User: The target is a Comamonadaceae protein, the cytotoxic translational repressor of a toxin-antitoxin stability system: MAGGFRVVGRTDRFKKDFARLDAQQQQAVLECIRDLALNPIPTVRRYHCVSNKRPKVYSLDVFPNHSYKMTIQIEGSDVTLRRVGTHKSIDGNP

The starting nanobody is: QVQLVESGGGLVQAGGSLRLSCAASGSISSIKVAGWYRQAPGKQRELVAAILSDGWAIYADSVKGRFTLSRDNAKNTVYLQMNSLKPEDTAVYYCNVYIGGDYWGQGTQVTVSS

The two are predicted to dock like this:
Amino acid sequence: MAGGFRVVGRTDRFKKDFARLDAQQQQAVLECIRDLALNPIPTVRRYHCVSNKRPKVYSLDVFPNHSYKMTIQIEGSDVTLRRVGTHKSIDGNP
Amino acid sequence: QVQLVESGGGLVQAGGSLRLSCAASGSISSIKVAGWYRQAPGKQRELVAAILSDGWAIYADSVKGRFTLSRDNAKNTVYLQMNSLKPEDTAVYYCNVYIGGDYWGQGTQVTVSS
């Protein structure tokens, strides 16, 4: 099981994505970010690999209804936040 | 085990300032996320401010520009500077720290009189 991660950065795209979210969505994203520090990451996040290239990219659900996803890239225990948005927008360009 | 000790709450007039402190002690590795939540009577607990490992601080819209979150890694302490306080800031404030697990302080009352 994966987890126990430390957020060490955010892409410029993530900053833009996050800024467009409303307050409720931003709080949900923070909770998703908090769950990255747990070991293992809670199964409701449906944490999984979406690109096994370098860097490896993983996805997590932001809401239980699976409407929004957050993607991360991982180097060891260090995580960079890549994107956040609707599953449609994220699935096309994680 | 991680233990959290909160201080700095109390009664203050509107327009005043308070500084909350949350000191973490015990078997501590690296703090991943730290922050403050608050709960007013009859309302759900809400995020006030959080700071991530990379130093990114996130604030609720209702407190932006008035509250400042900071941390002192040498003391394992997180601070919430609250300026320009309003009666609607009245709540119990809870420190929250993530260190491979979720830890909460006991809560400290902040009361802002008009």

Where do they meet?

Expert: At a helical patch including target Phe18, Leu30, Ile33, Arg34 and Ala37, and at neighbouring loops, including Gly4 to Arg10. Nanobody numbering is sequential. All structures and outcomes here are computed, not measured.

User: What do Leu52→Gln and Gly100→Leu do? CDR2's Leu52 rests on target Ile33, while CDR3's Gly100 grazes target Ala37.

Expert: They make a far poorer predicted binder, with no reliable pose. Polarity against greasy Ile33 or bulk at 100 could be responsible.

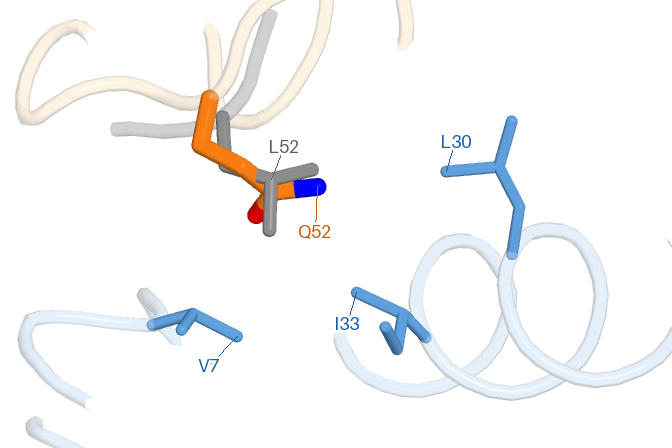
Leu52→Gln overlaid on the earlier pose near Val7, Leu30 and Ile33, with the old side chain gray, the new orange and target residues blue. These views use one predicted model apiece and draw its polar contacts as dashes; a bond that most other predictions lack is treated as absent in the text.

User: What about Gly100→Asn alone?

Expert: It is predicted to be harmless, without helping. Asn100 merely brushes target Leu38, so the starting design remains the current lead.

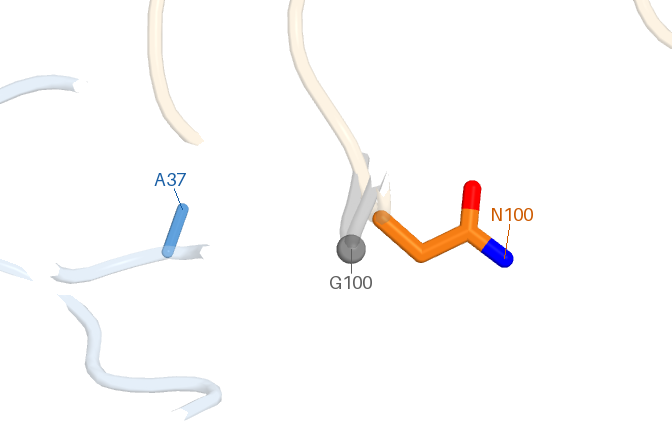
Gly100→Asn beside target Ala37.

User: And Asp54→Glu? This CDR2 aspartate touches target Val8 and forms a salt bridge with Arg10.

Expert: That is predicted to impair binding severely, and no dependable pose emerges. The charge is unchanged, so the extra length probably fits poorly against this loop.

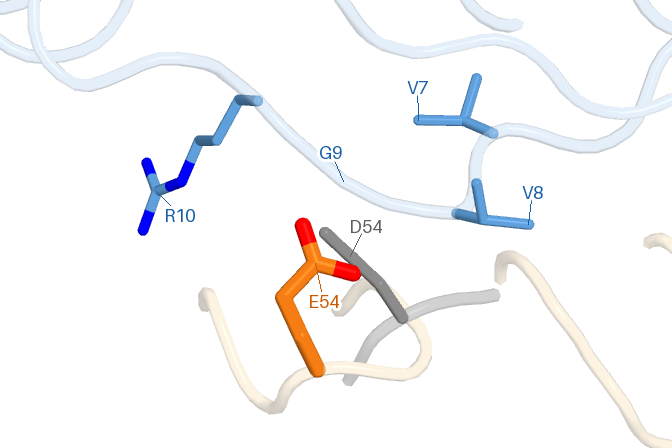
Asp54→Glu beside target Val7 through Arg10.

User: Next is Tyr98→Thr in CDR3, where the ring lies against target Arg34.

Expert: This is a better predicted binder and becomes the current lead. Thr98 meets target Ala37 and Leu38, while binder Lys32 gains target Phe5 and Leu52 gains Val7. A smaller side chain may let the surfaces settle closer.

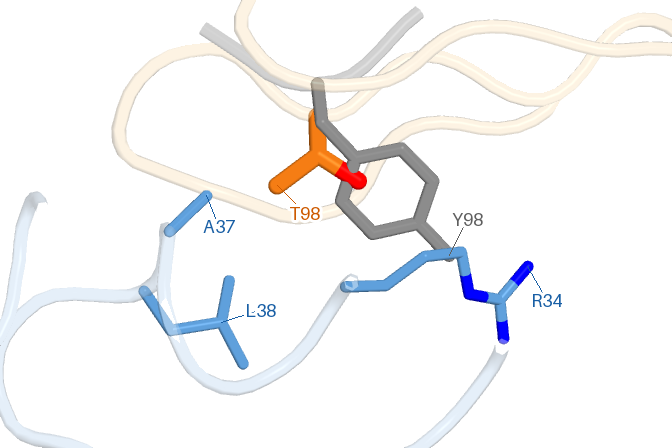
Tyr98→Thr with target Arg34, Ala37 and Leu38.

User: With Thr98 in place, how does Val33→Asp fare? That CDR1 valine leans on target Arg34.

Expert: It is predicted to be very harmful. Asp33 only skims target Ile33, Arg34 and Ala37, and binder Leu52 loses Val7. Despite the nearby arginine, this spot seems to want nonpolar packing.

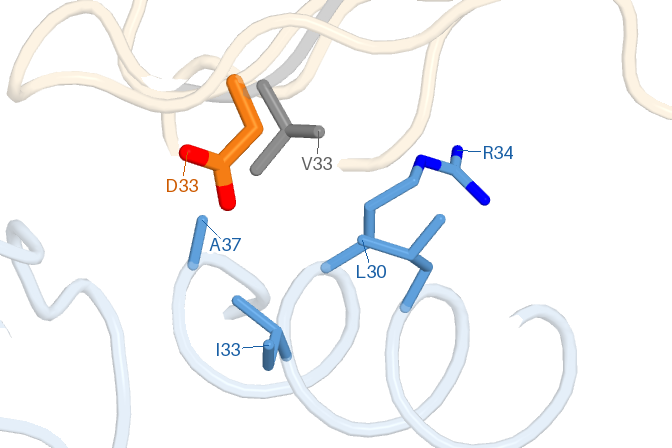
Val33→Asp among target Leu30, Ile33, Arg34 and Ala37.

User: And Ser53→Gly in CDR2? The serine contacts target Arg6 and hydrogen-bonds to Val7's backbone.

Expert: The result is a poorer predicted binder. Gly53 hardly reaches either residue, and binder Leu52 again loses Val7. Serine likely steadies CDR2 against this loop.

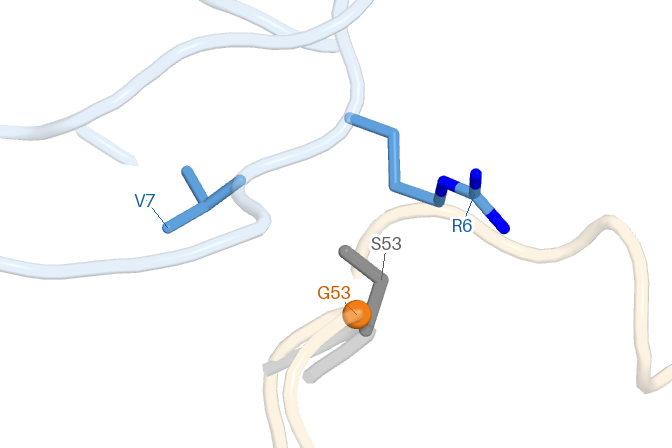
Ser53→Gly beside target Arg6 and Val7.

User: What about Leu52→Arg? The leucine now sits against target Val7 and Ile33.

Expert: It is predicted to impair binding greatly. The nanobody adopts another pose, with Arg52 hydrogen-bonding to the backbone of target Gly4 and Phe5 and touching Ala37. A long, charged side chain probably cannot occupy leucine's hydrophobic seat.

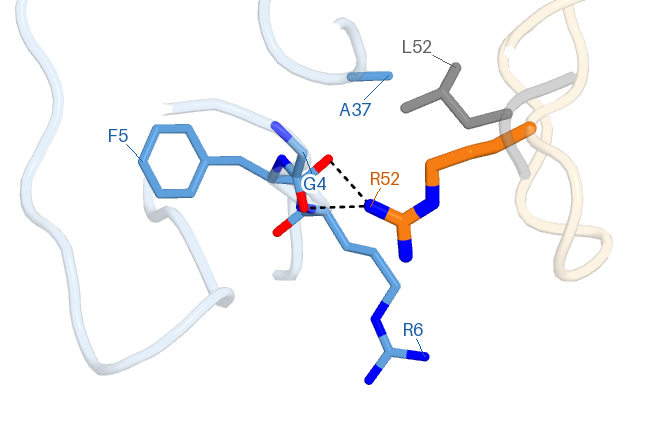
Leu52→Arg near target Gly4, Phe5, Arg6 and Ala37, with the old binder overlaid on the new pose.

User: How about Ile58→Phe, where the CDR2 isoleucine touches target Phe18?

Expert: This mutation is predicted to be helpful and joins the current lead. Phe58 keeps Phe18 and adds target Gln26 and Leu30, suggesting the broader ring covers this patch more fully. Binder Tyr37 switches its hydrogen bond from target Arg34 to Glu31, and Trp56 loses Phe14.

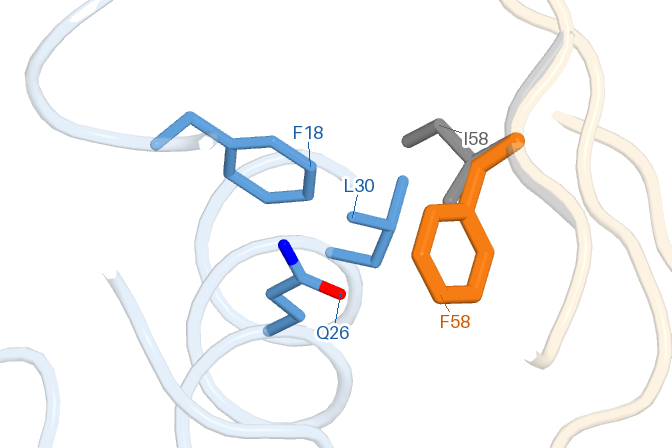
Ile58→Phe against target Phe18, Gln26 and Leu30.

User: Suppose Ser53→Gly comes with Gly100→Asn. Ser53 still holds target Arg6 and Val7, while Gly100 has no stable contact.

Expert: The pair is predicted to be harmful. Gly53 just grazes Val7, binder Leu52 loses it, and Asn100 finds no lasting partner. The earlier single mutations point toward the missing serine.

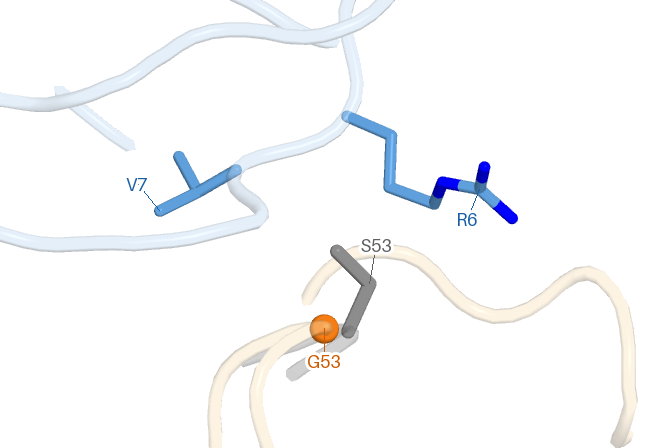
Ser53→Gly next to target Arg6 and Val7.

User: And Gly100→Asn with Asp102→Ser? In CDR3, Asp102 lightly touches target Arg34 and Leu38.

Expert: Predicted binding is essentially unchanged, so the current lead stays. Asn100 skims target Ala37 through Asn39, and Ser102 keeps the same faint contacts. Both side chains appear peripheral.

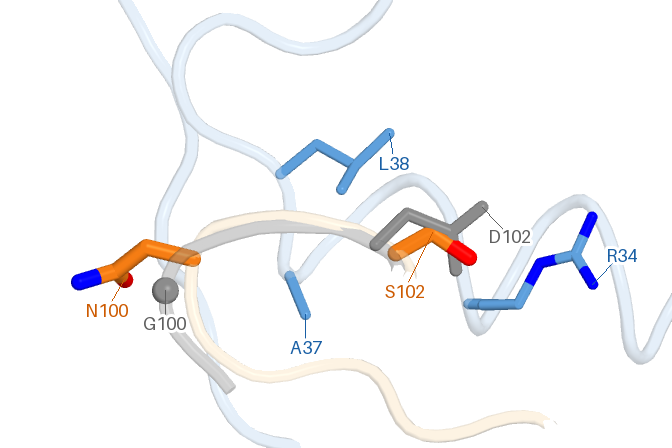
Gly100→Asn and Asp102→Ser near target Arg34, Ala37 and Leu38.

User: What of Leu52→Glu with Phe58→Leu? Leu52 covers target Val7 and Ile33, and Phe58 covers Phe18, Gln26 and Leu30.

Expert: Together they give a much poorer predicted binder whose placement is uncertain. Charging one hydrophobic contact while shrinking another plausibly undermines CDR2, though this round cannot separate the two.

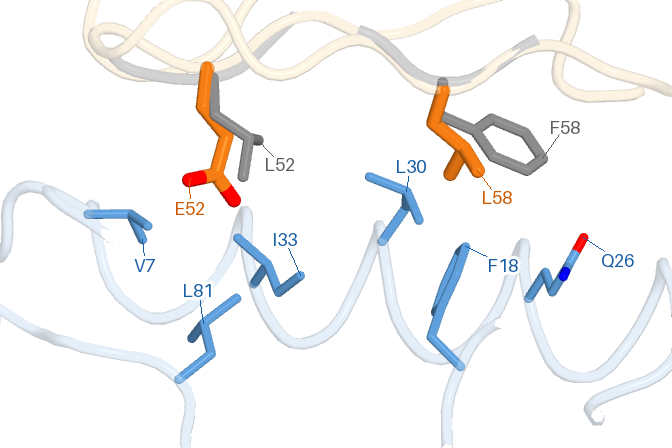
Leu52→Glu and Phe58→Leu overlaid on the earlier pose near target Val7, Phe18, Gln26, Leu30, Ile33 and Leu81.

User: In CDR1, what about Lys32→Leu with Val33→Leu? Lys32 lies along target Gly4, Phe5 and Ala37, and Val33 against Arg34.

Expert: They are predicted to impair binding sharply. Leu32 meets target Val7, Leu36 and Ala37, and Leu33 meets Leu30 and Arg34. Binder Tyr37 and Leu47 lose hydrogen bonds to target Glu31 and Gln27, so the leucines may nudge the framework out of position.

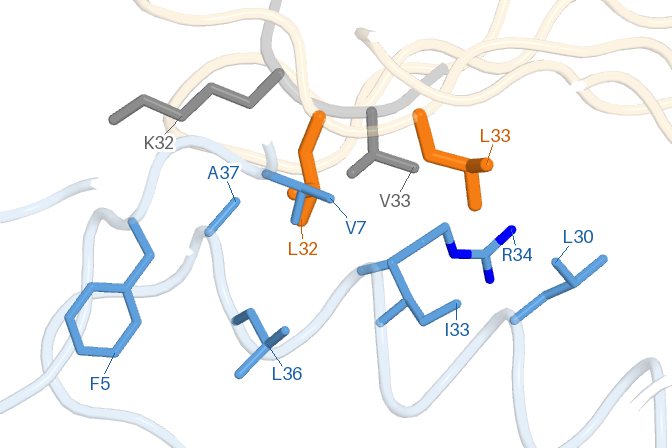
Lys32→Leu and Val33→Leu among target Phe5, Val7, Leu30, Ile33, Arg34, Leu36 and Ala37.

User: And Phe58→Leu alone, replacing the ring on target Phe18, Gln26 and Leu30?

Expert: That is a poorer predicted binder. Leu58 keeps Phe18 and Leu30 but misses Gln26, and binder Leu47 loses its backbone hydrogen bond to Gln27. Although Asp102 gains a salt bridge with target Arg34, the ring's reach seems to matter more.

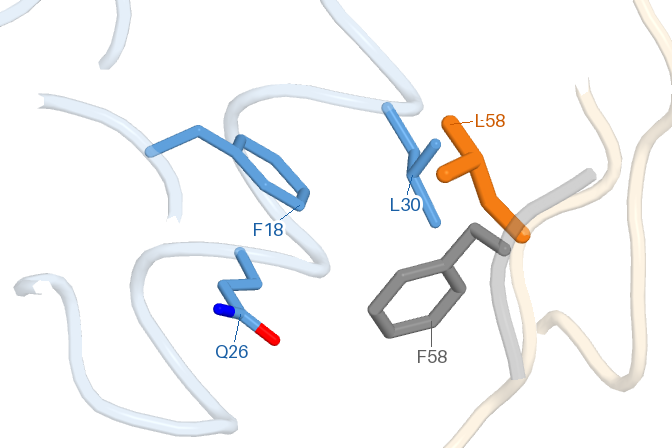
Phe58→Leu against target Phe18, Gln26 and Leu30.

User: How do Ile99→Ala and Asp102→Ser fare in CDR3? Ile99 has no consistent target contact, and Asp102 brushes target Arg34 and Leu38.

Expert: They are predicted to improve binding, and both enter the current lead. Ala99 grazes target Ala37, and Ser102 only Leu38. Target Arg34 gains binder Tyr37 and Thr98 but loses Asn96. Smaller side chains may help the loop settle, but neither mutation is isolated, and these contacts explain little.

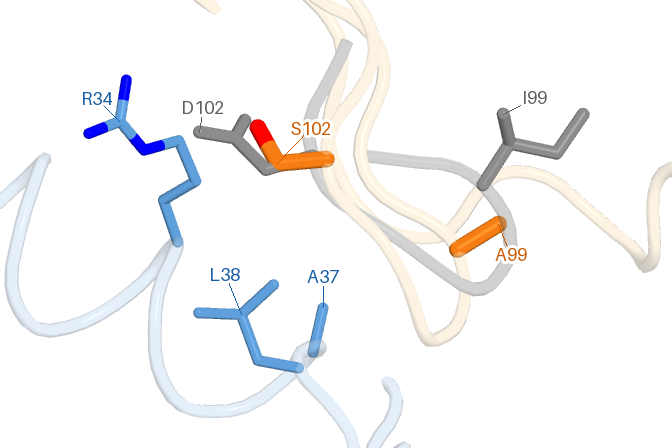
Ile99→Ala and Asp102→Ser near target Arg34, Ala37 and Leu38.

User: What about combining Val33→Asp and Ser53→Gly? The old residues rest on target Arg34 and Arg6, respectively.

Expert: The combination is predicted to be highly harmful. Asp33 does form a salt bridge with Arg34, and Gly53's backbone hydrogen-bonds to Arg6. But binder Lys32, Leu47 and Thr98 lose contacts, which the new bonds apparently cannot repay.

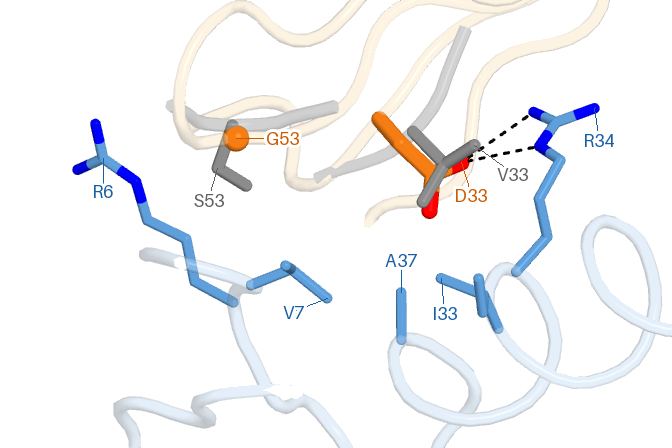
Val33→Asp and Ser53→Gly with target Arg6, Val7, Ile33, Arg34 and Ala37.

User: And Thr98→Arg? The threonine nestles against target Arg34, Ala37 and Leu38.

Expert: It is predicted to impair binding. In a changed pose, Arg98 touches target Val8 and forms a salt bridge with Asp78, but sits near the like-charged Arg6. Bulk and positive charge probably suit the original spot beside Arg34 poorly.

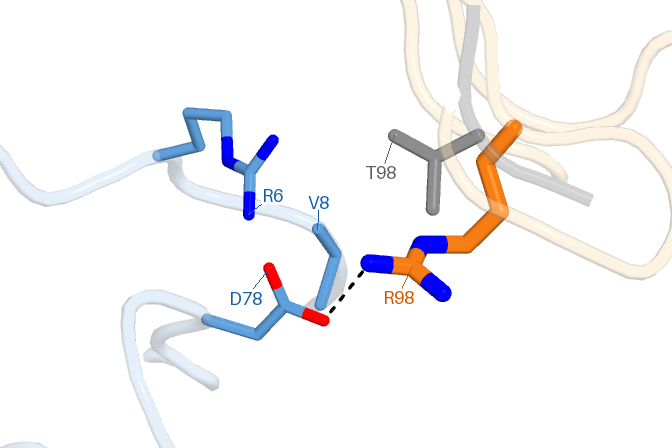
Thr98→Arg near target Arg6, Val8 and Asp78, with the old binder overlaid on the new pose.

User: Which design comes out best?

Expert: The one carrying Ile58→Phe, Tyr98→Thr, Ile99→Ala and Asp102→Ser. It is a far better predicted binder than the start, with a confidently modelled interface: QVQLVESGGGLVQAGGSLRLSCAASGSISSIKVAGWYRQAPGKQRELVAAILSDGWAFYADSVKGRFTLSRDNAKNTVYLQMNSLKPEDTAVYYCNVTAGGSYWGQGTQVTVSS

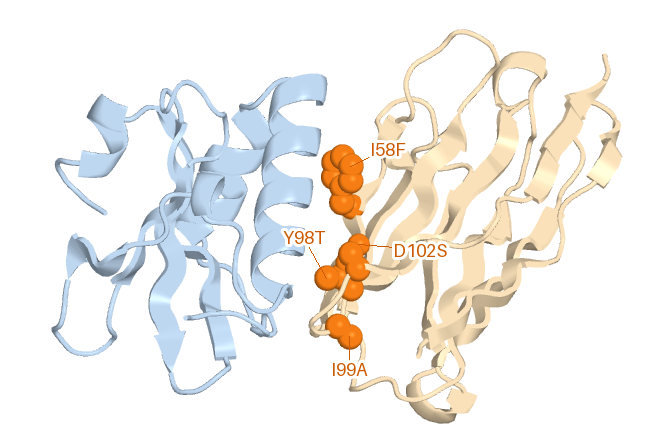
The final complex, with the target pale blue, the binder pale orange and mutated side chains as orange spheres.

User: So what does this target want from a binder?

Expert: The predictions favor hydrophobic coverage from CDR2: leucine at 52 against target Val7 and Ile33, and phenylalanine at 58 across Phe18, Gln26 and Leu30. Short polar Ser53 and Asp54 suit the target's Arg6 to Val8 stretch. Near target Arg34 and Ala37, they favor keeping Lys32 and Val33, with small, neutral Thr98 and the Ala99 and Ser102 pairing. Position 100 tolerates glycine or asparagine. Binder Tyr37, Leu47 and Trp56 also carry the interface, but are never varied.

The predictions discourage charge at 33 or 52, arginine at 98, glycine at 53, lengthening Asp54, shrinking Phe58 and paired leucines at 32 and 33. A new salt bridge is no reason to give up well-fitted packing.